# Reading a Nanobody Interface on a Predicted Zinc Peptidase

How does a small binder hold a surface that is acidic in one place, greasy in another, and lined with exposed backbone in between? That is the problem posed by this site on a predicted Zn peptidase from Eubacteriales. Carboxylates ask for positive charge or hydrogen bonds, leucines ask for nonpolar cover, and backbone groups ask for polar partners.

The binder is a nanobody, which meets its target through three loops: CDR1, CDR2 and CDR3. Every structure and every binding outcome here is computed from modeled complexes; none has been measured.

Target sequence: MIDSVGIYRKAEELIDRCDTRDAAQIAREIGIKVLYHDFDTLLGLYTYRWRNRIIILNDGLSYHTEQLVTAHEIGHDRLHRALAQNNEFKEFGLLNIKDITEYEANAFAAHLLLSNDEVLNLIRQVNDLSKAAQLLCVNPNLLLIKVREMNKLGYEIPLSVEYDRDFFNNMPEFI

Starting nanobody: DVQLVESGGGLVQPGGSLRLSCAASESIFSKYTMAWYRQGPGEQRELVAVINVAGGTNYADSVKGRFTISRDNAKNMVYLLMSNLRPEDTAVYYCNRIFGGPWGQGTQVTVSS

Predicted complex (target, then binder):
């Protein structure tokens, strides 16, 4: 079972500590070394080596994609650091949910980048998750993860079965 | 509470450019999705441009390609660069959190020949 409350709390602790949701600023303030490399297909990676917490980003990412990847890798730093010791979490695609550790990092990123209040207010006004994602300028799958995690926190946001089915078809039932 | 102050409006000829600025009394822009709105005479306030905390942007169709929203978190500022202005862009422009309040006084943009 995913600790949805724990993941949310860890993201909110960083936001409060750093007084920002800017993932690049958070990484710097909490002491993660952020490096850039010209990767062919890799978007980025997180590793813990030589007592250093390291994110390496593809230097060809748009600013918006870079923030999403950075937020995801901060998730690995906060949730999965022991698993990254002398090992790597590599990201070849956005919002991969093929295993629990990737879903947890995506849930962390969703909480880091998206405010509960903004999401709730927007969905209530437009009553359409896809339109809400367009207005917030976010990947619709990130918003879907955010809403599902908000509902595990006690919010009661209706989700379309069609949206849920299309994105989570290959997920274990732990979601 | 946080006060939002819009500035940079004025009178401009069609085809001209203006840069609007939005300042806040507190450092809030790095935590919230910010937006510019406008309200023409006798019209409802409409959403013009949005920028999220990750730098993603969206625009109303009527301004797409002509307006650019940006922000500077270090200076706690949000900007709207308006290019190729048309008379129908005449309005009071406001910044705010998306679907937030309260509203500032706004800044008047008037486009006339």
């Amino acid at each position: 079972m995913i600790d949805s409350v724990g993941i949310y709390r860890k993201a909110e602790e960083l936001i409060d500590r750093c007084d920002t949701r800017d993932a690049a600023q958070i990484a710097r303030e909490i002491g993660i070394k952020v490096l850039y490399h010209d990767f062919d297909t890799l978007l980025g990676l997180y590793t813990y080596r030589w007592r250093n917490r390291i994110i390496i980003l593809n230097d060809g990412l748009s600013y918006h994609t870079e923030q999403l990847v950075t937020a995801h890798e901060i998730g690995h730093d906060r949730l999965h650091r022991a698993l990254a010791q002398n090992n790597e979490f590599k990201e070849f695609g956005l919002l991969n949910i093929k295993d629990i550790t990737e879903y947890e990092a995506n849930a962390f990123a969703a909480h880091l980048l998206l405010s509960n209040d903004e999401v709730l207010n927007l969905i209530r006004q437009v009553n359409d998750l896809s339109k809400a994602a367009q207005l917030l300028c976010v990947n619709p799958n990130l918003l879907l993860i955010k809403v599902r995690e908000m509902n595990k926190l006690g919010y009661e946001i209706p989700l379309s079965v069609e949206y849920d089915r299309d994105f989570f078809n290959n997920m274990p039932e732990f979601i | 509470d946080v006060q939002l102050v819009e500035s940079g409006g004025g009178l401009v000829q069609p085809g001209g450019s203006l840069r609007l600025s939005c300042a806040a009394s507190e450092s809030i822009f790095s935590k919230y999705t910010m937006a510019w709105y406008r309200q023409g005479p006798g019209e409802q306030r409409e959403l013009v441009a949005v920028i999220n905390v990750a730098g993603g942007t969206n625009y109303a169709d009527s301004v797409k390609g002509r307006f650019t929203i940006s922000r500077d978190n270090a200076k706690n500022m949000v900007y709207l660069l308006m290019s190729n202005l048309r008379p129908e862009d005449t309005a009071v422009y406001y910044c705010n959190r998306i679907f937030g309040g309260p509203w500032g006084q706004g800044t008047q943009v008037t486009v006339s020949s």

Residue numbers simply count along each chain as shown. On the target, Asp19, Thr20 and Arg21 face CDR1. His64 and the stretch from Gln134 to Cys137 lie by CDR2. Asp117, Glu118, Asn121 and Leu122 lie near CDR3, with Glu118 also reaching CDR1. Each mutant below is compared with the parent, the best-predicted design at that point.

## Ile98 and its neighbors

Q: Does combining Thr33Asn in CDR1 with Ile98Phe in CDR3 weaken predicted binding?

A: Yes, sharply, so the parent stays. The parent's Thr33 hydrogen-bonds to target Glu118 through both backbone and side chain and rests on Leu136, while Ile98 lightly touches Glu118, Leu135 and Leu136. The mutant's modeled complex is too uncertain to show what replaces these contacts. The larger Phe may crowd the site, but the two replacements can't be separated.

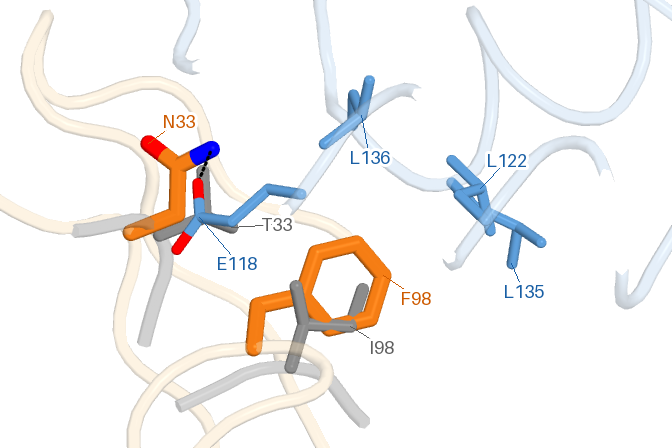
Thr33Asn and Ile98Phe near target Glu118, Leu122, Leu135 and Leu136, with old side chains gray, new ones orange and target residues blue. Only one of the repeated predictions is pictured each time, with dashes for its possible hydrogen bonds; the text follows the consensus of the predictions, so the two can differ.

Q: Would you expect Gly55Asp in CDR2 plus Ile98Met in CDR3 to loosen this binder's hold on the target?

A: Yes, the prediction is a much looser hold, and the parent is kept. Gly55 only grazes target Tyr63, and Ile98 makes its same light contacts. Again the model offers no dependable placement for the mutant, so the contacts can't explain the drop or assign blame.

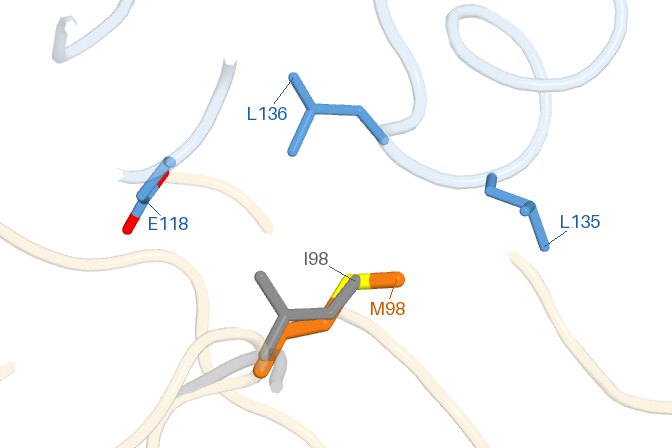
Ile98Met beside target Glu118, Leu135 and Leu136.

## Along the first loop

Q: For the Ser30Tyr variant, in CDR1, indicate the direction of any change in predicted binding to the target.

A: Downward: binding is predicted to deteriorate, and the parent remains. Ser30 hydrogen-bonds to target Thr20, packs against it, and pairs backbone to backbone with Arg21. Tyr30 keeps only a glancing contact with Asp19. Next door, binder Lys31 loses its salt bridge with Asp19 and its packing on Asp19 and Thr20. New contacts from Ala54 to Tyr63 and from Ile98 to Leu122 don't make up for this. Tyr's bulk probably disturbs a snug polar fit.

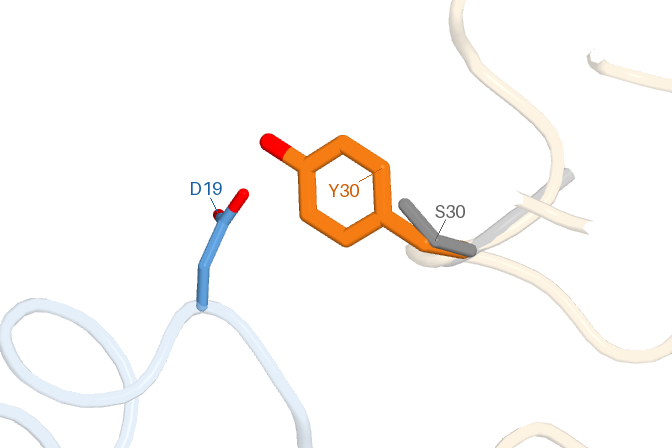
Ser30Tyr near target Asp19, with the old binder laid onto the new pose.

Q: Could you possibly give me your verdict on Ser27Arg in CDR1 together with Val50Trp in CDR2: a help, a hindrance, or neither for predicted binding?

A: A hindrance, and a large one by prediction; the parent stands. Yet Arg27 gains contacts: a hydrogen bond to the backbone of target Cys18, packing on Asp19 and a salt bridge with Glu29. Trp50 gives up Val50's packing on Cys137 for a hydrogen bond to the backbone of Leu135. The contact list doesn't explain the loss, though Trp is far larger than Val and may strain the fit.

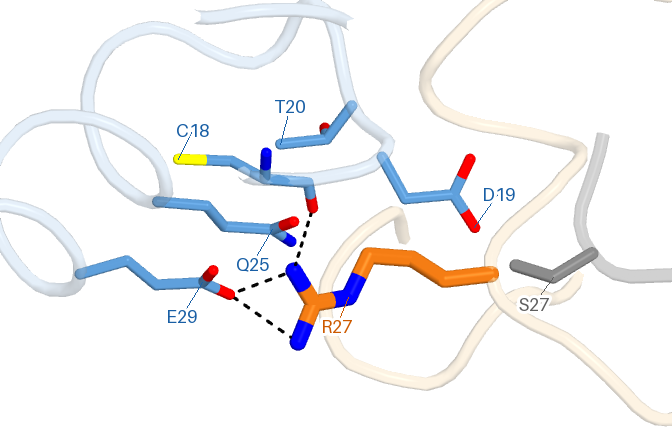
Ser27Arg among target Cys18, Asp19, Thr20, Gln25 and Glu29.

Q: Does Tyr32Phe, also in CDR1, weaken predicted binding?

A: No, predicted binding looks about the same, and the parent is retained. Both Tyr32 and Phe32 touch target Glu118 only lightly. Ser30 loses its packing on Thr20, with no visible cost overall. The removed hydroxyl apparently does little here, which fits the absence of any hydrogen bond from it in the parent.

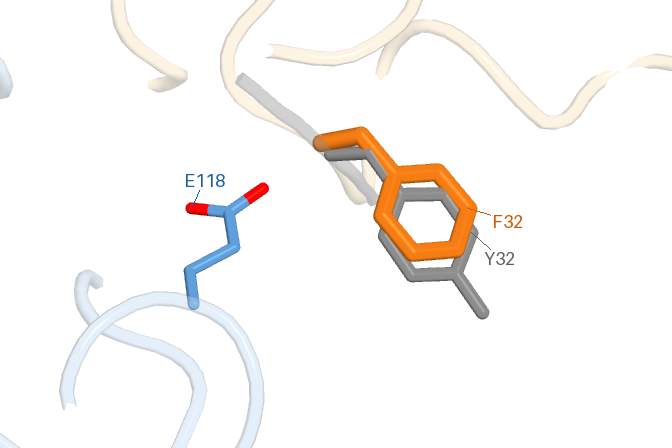
Tyr32Phe beside target Glu118.

Q: Would you expect Phe29Thr, in the same loop, to loosen this binder's hold on the target?

A: No, the hold is predicted to tighten, and this mutant becomes the new parent. Neither Phe29 nor Thr29 has a lasting contact with the target, so the interface doesn't explain the gain. An indirect effect on the loop is possible, but the contacts don't show one.

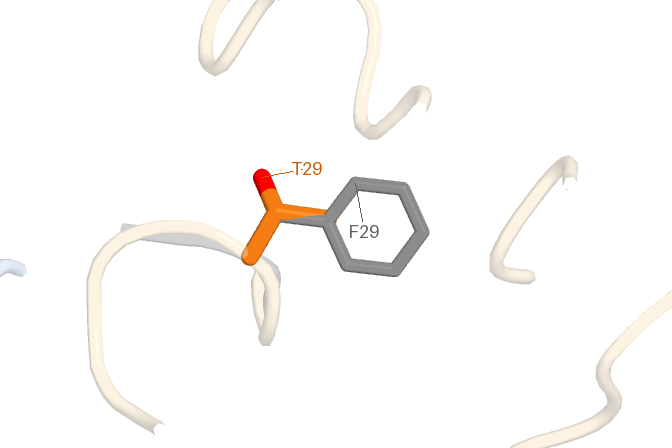
Phe29Thr in CDR1, with no target residue close enough to be drawn.

## Position 56, facing His64

Q: For the Gly56Glu variant, in CDR2, indicate the direction of any change in predicted binding to the target.

A: Downward, and steeply, by prediction; the Thr29 parent stays. Gly56 brushes target His64 and Cys137. Glu56 hydrogen-bonds to His64 and packs on it, which looks like an improvement on paper. The added contacts evidently don't pay for themselves, perhaps because a charged group is costly to settle in a tight space.

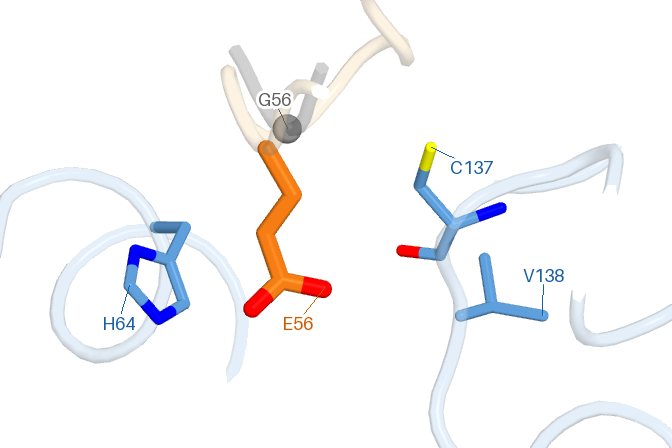
Gly56Glu near target His64, Cys137 and Val138.

Q: Could you possibly give me your verdict on Gly56Asp: a help, a hindrance, or neither for predicted binding?

A: A hindrance, according to the prediction, though a less severe one than Glu56. The parent is unchanged. Asp56 makes the same kinds of contact, a hydrogen bond to His64 and packing against it. With a shorter acid also falling short, negative charge itself becomes a reasonable suspect.

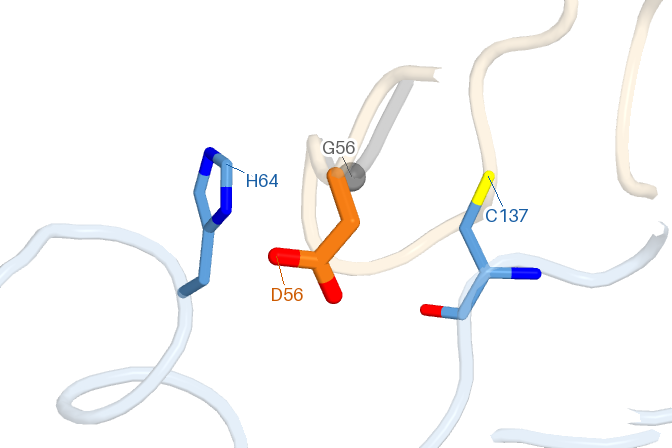
Gly56Asp near target His64 and Cys137.

Q: Does pairing Gly56Ala with Phe99Leu, in CDR3, weaken predicted binding?

A: No, it is predicted to strengthen it, and the double mutant becomes the parent. Ala56 packs on target His64 without bringing a charge. Leu99 packs on Asn121 and Leu122, where the previous parent's Phe99 only skims Asn121 and Gln125. Ile98 loses its packing on Leu136. Small, nonpolar side chains seem to suit both spots, but the pair doesn't reveal which replacement matters more.

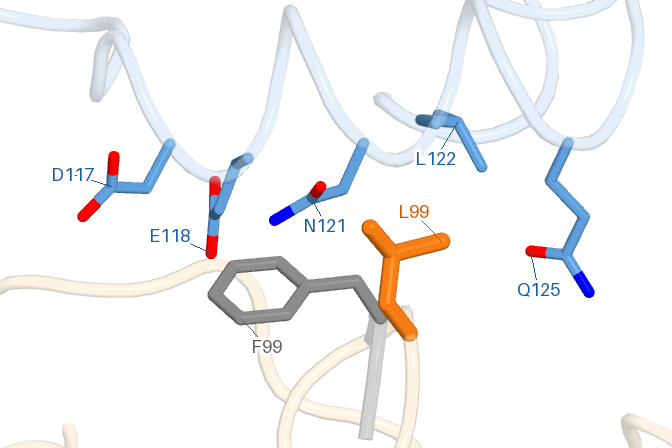
Phe99Leu among target Asp117, Glu118, Asn121, Leu122 and Gln125.

## Polar contacts of the first loop, with changes elsewhere

Q: Would you expect Ser30Gly in CDR1 with Gly55Thr in CDR2 to loosen this binder's hold on the target?

A: Yes, a looser hold is predicted, so the parent carries on. Gly30 retains backbone hydrogen bonds to target Thr20 and Arg21 but loses Ser30's packing on Thr20. Thr55 packs on Tyr63, where Gly55 merely touches Tyr63 and His64. The missing Ser side chain may contribute, but the replacements are not tested apart.

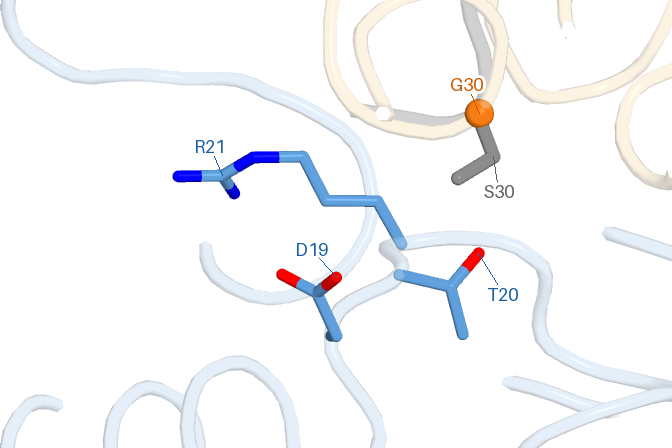
Ser30Gly near target Asp19, Thr20 and Arg21.

Q: For the variant with Lys31Gln in CDR1 and Ile98Asn in CDR3, indicate the direction of any change in predicted binding to the target.

A: Downward: the prediction is weaker binding, and the parent holds its place. Gln31 swaps the salt bridge with target Asp19 for a hydrogen bond, while still packing on Thr20 and keeping its backbone bond to Arg21. Asn98 gains a hydrogen bond to the backbone of Leu135, and Leu99 shifts its packing from Asn121 to Gln125. Losing Lys31's positive charge opposite an acid is a plausible cost, though Asn98 may share the blame.

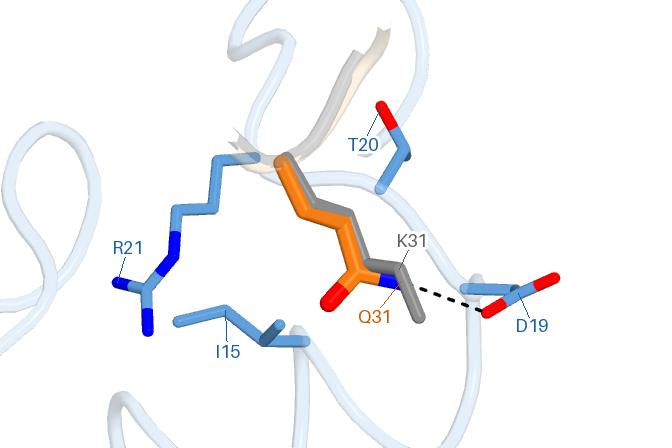
Lys31Gln near target Ile15, Asp19, Thr20 and Arg21.

## The second loop and position 99

Q: Could you possibly give me your verdict on Asn52Leu with Asn58His, both in CDR2: a help, a hindrance, or neither for predicted binding?

A: A hindrance, with a large predicted loss; the parent is kept. In the parent, Asn52's side chain hydrogen-bonds to the backbone of target Leu136 and Cys137, and Asn58's does the same to Gln134. The mutant yields no trustworthy arrangement. Leu cannot form side-chain hydrogen bonds, which probably hurts, but His58 changes at the same time.

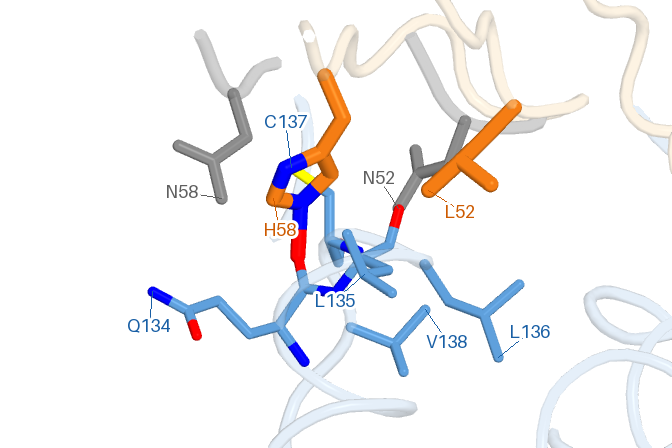
Asn52Leu and Asn58His near target Gln134, Leu135, Leu136, Cys137 and Val138.

Q: Does Thr29Val in CDR1 plus Leu99Lys in CDR3 weaken predicted binding?

A: No, stronger binding is predicted, and this mutant becomes the parent. Leu99 packs on target Asn121 and Leu122. Lys99 packs on Asp117, Glu118 and Asn121 and forms a salt bridge with Asp117. Nearby, binder Arg97 gains salt bridges with both Asp117 and Glu118. Val29, like Thr29, has no steady target contact. Positive charge facing two acids is the likelier source of the gain, although position 29 isn't ruled out.

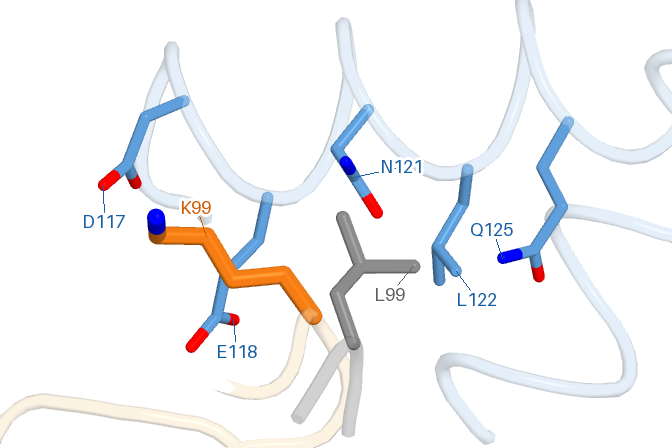
Leu99Lys among target Asp117, Glu118, Asn121, Leu122 and Gln125.

Q: Would you expect Val53Pro with Ala54Gly, side by side in CDR2, to loosen this binder's hold on the target?

A: Yes, by a wide predicted margin, and the parent remains. Val53 packs on target Arg21 and Leu113; Pro53 keeps only Arg21. Ala54 packs on His64 and Gln67, whereas Gly54 just grazes Tyr63 and Gln67. Lost nonpolar cover fits the result, without showing which position costs more.

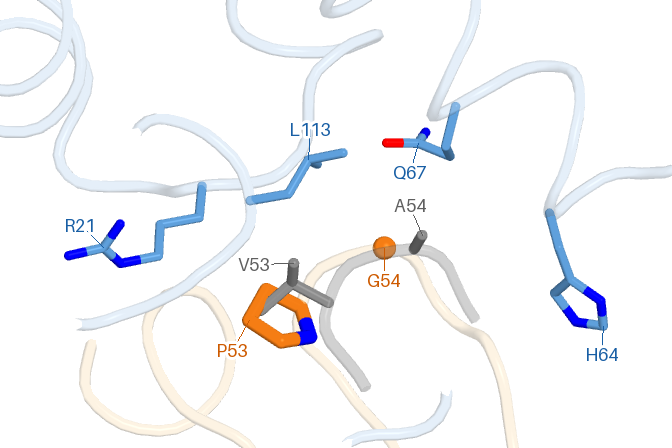
Val53Pro and Ala54Gly near target Arg21, His64, Gln67 and Leu113.

## Thr33 and Asn52, between the loops

Q: For the variant with Thr33Asn in CDR1 and Asn52Thr in CDR2, indicate the direction of any change in predicted binding to the target.

A: Downward, and far so in the prediction; the parent stays. Thr33 holds target Glu118 by backbone and side chain, while Asn52 bonds to the backbone of Leu136 and Cys137. No reliable complex emerges for the mutant. Both new side chains are polar, so polarity alone evidently isn't enough; size and shape may matter too.

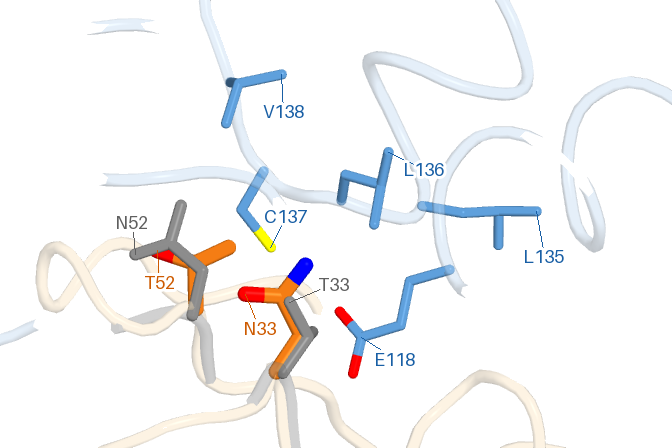
Thr33Asn and Asn52Thr near target Glu118, Leu135, Leu136, Cys137 and Val138, with the variant laid onto the earlier design's pose.

Q: Could you possibly give me your verdict on Ser27Glu in CDR1 with Asn52Gly in CDR2: a help, a hindrance, or neither for predicted binding?

A: A hindrance, and again a large one by prediction, leaving the parent in place. Ser27 hydrogen-bonds to target Asp19; Glu27 makes no steady contact, as might be expected of one acid facing another. Gly52 has no side chain to replace Asn52's bonds. Tyr32 and Arg97 also lose packing on Glu118, and Arg97 loses its salt bridge with Asp117.

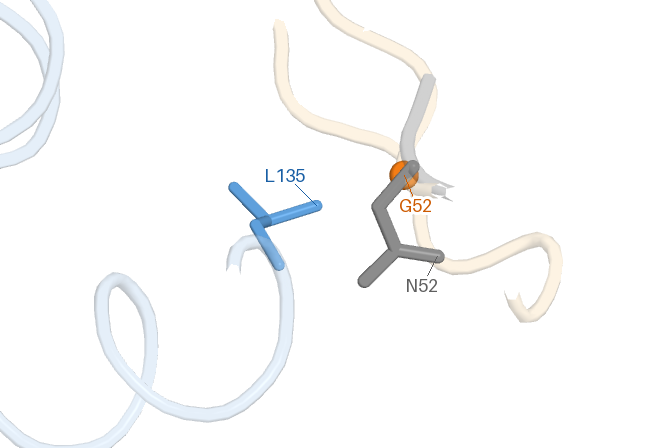
Asn52Gly near target Leu135, with the old binder laid onto the new pose.

Q: Does Asn52Trp, on its own, weaken predicted binding?

A: Yes, severely, so the parent is unchanged. No other replacement is present, so the predicted loss belongs to position 52. The model can't place this mutant convincingly, but a bulky aromatic ring is a poor substitute for a compact side chain that bonds to the backbone of target Leu136 and Cys137.

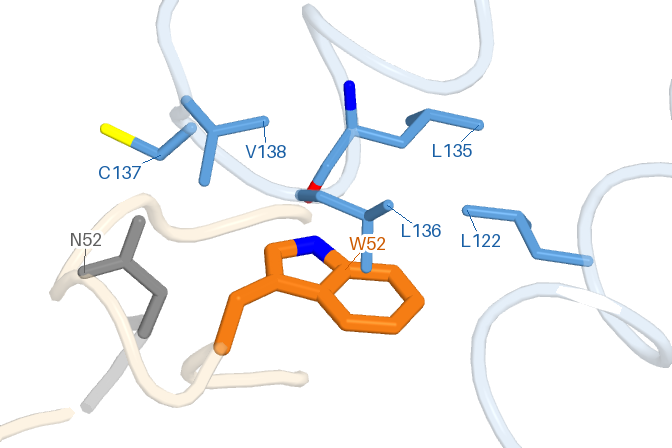
Asn52Trp near target Leu122, Leu135, Leu136, Cys137 and Val138.

Q: Would you expect Thr33Ile in CDR1 with Thr57Tyr in CDR2 to loosen this binder's hold on the target?

A: Yes, the hold is predicted to loosen greatly, and the parent stays. Ile33 keeps the backbone hydrogen bond to target Glu118 and packs on Glu118 and Leu136, but loses the side-chain hydrogen bond. Position 57 touches Cys137 lightly either way, and Val53 loses its packing on Leu113. The missing hydroxyl at 33 is a likely factor, not an isolated one.

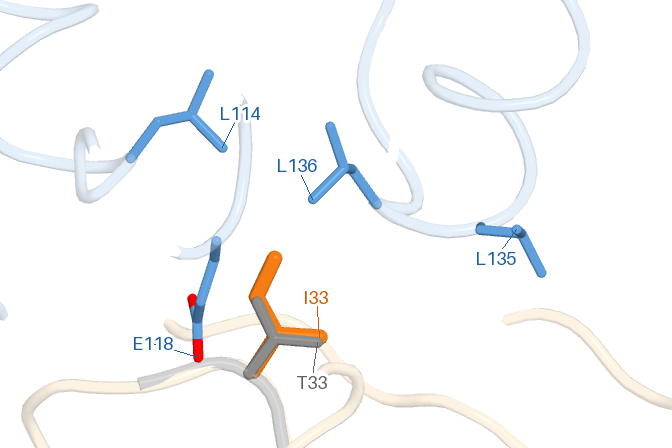
Thr33Ile near target Leu114, Glu118, Leu135 and Leu136.

## The best design overall

The best-predicted design is the parent carrying Val29, Ala56 and Lys99. It differs from the starting nanobody by Phe29Val, Gly56Ala and Phe99Lys, and its predicted binding is far better.

Final nanobody: DVQLVESGGGLVQPGGSLRLSCAASESIVSKYTMAWYRQGPGEQRELVAVINVAGATNYADSVKGRFTISRDNAKNMVYLLMSNLRPEDTAVYYCNRIKGGPWGQGTQVTVSS

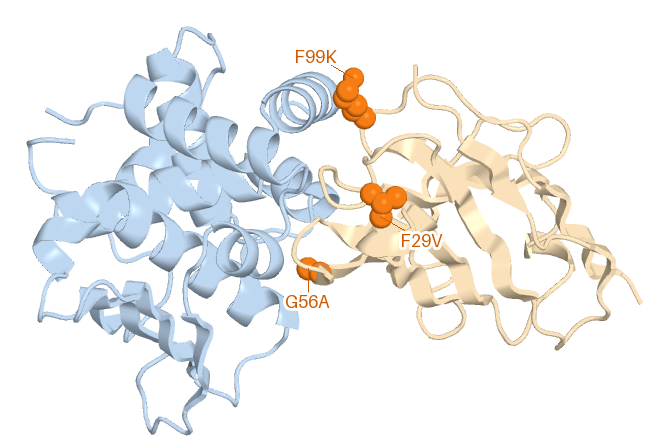
The whole final complex, with the target pale blue, the binder pale orange and the side chains that differ from the start shown as orange spheres.

## What this target wants from a binder

The predictions favor positive charge in CDR3 opposite target Asp117 and Glu118, supplied by Lys99 and Arg97. In CDR1, they favor Lys31 opposite Asp19 and a small polar Ser30 by Thr20. Tyr30 alone is predicted to be worse; the evidence for Lys31 comes from a paired change.

At the center, Asn52 is the clearest requirement: a compact side chain that hydrogen-bonds to target backbone. Trp fails there alone, and Leu, Thr and Gly fail in combinations. Thr33 also looks well matched to Glu118, since Asn and Ile both accompany large predicted losses, though never alone. Asn58 deserves the same caution.

Position 56 favors something small and uncharged; either acid is predicted to hurt despite bonding to His64. Val53 and Ala54 appear useful as modest nonpolar cover, and Ile98 is best left alone, as Phe, Met and Asn all appear in weaker mutants. Position 32 tolerates Tyr or Phe, and position 29 can matter without touching the target.

The broader lesson is to match charge where the target is acidic, keep side chains compact where backbone is exposed, and not to assume that an added contact means a better predicted binder.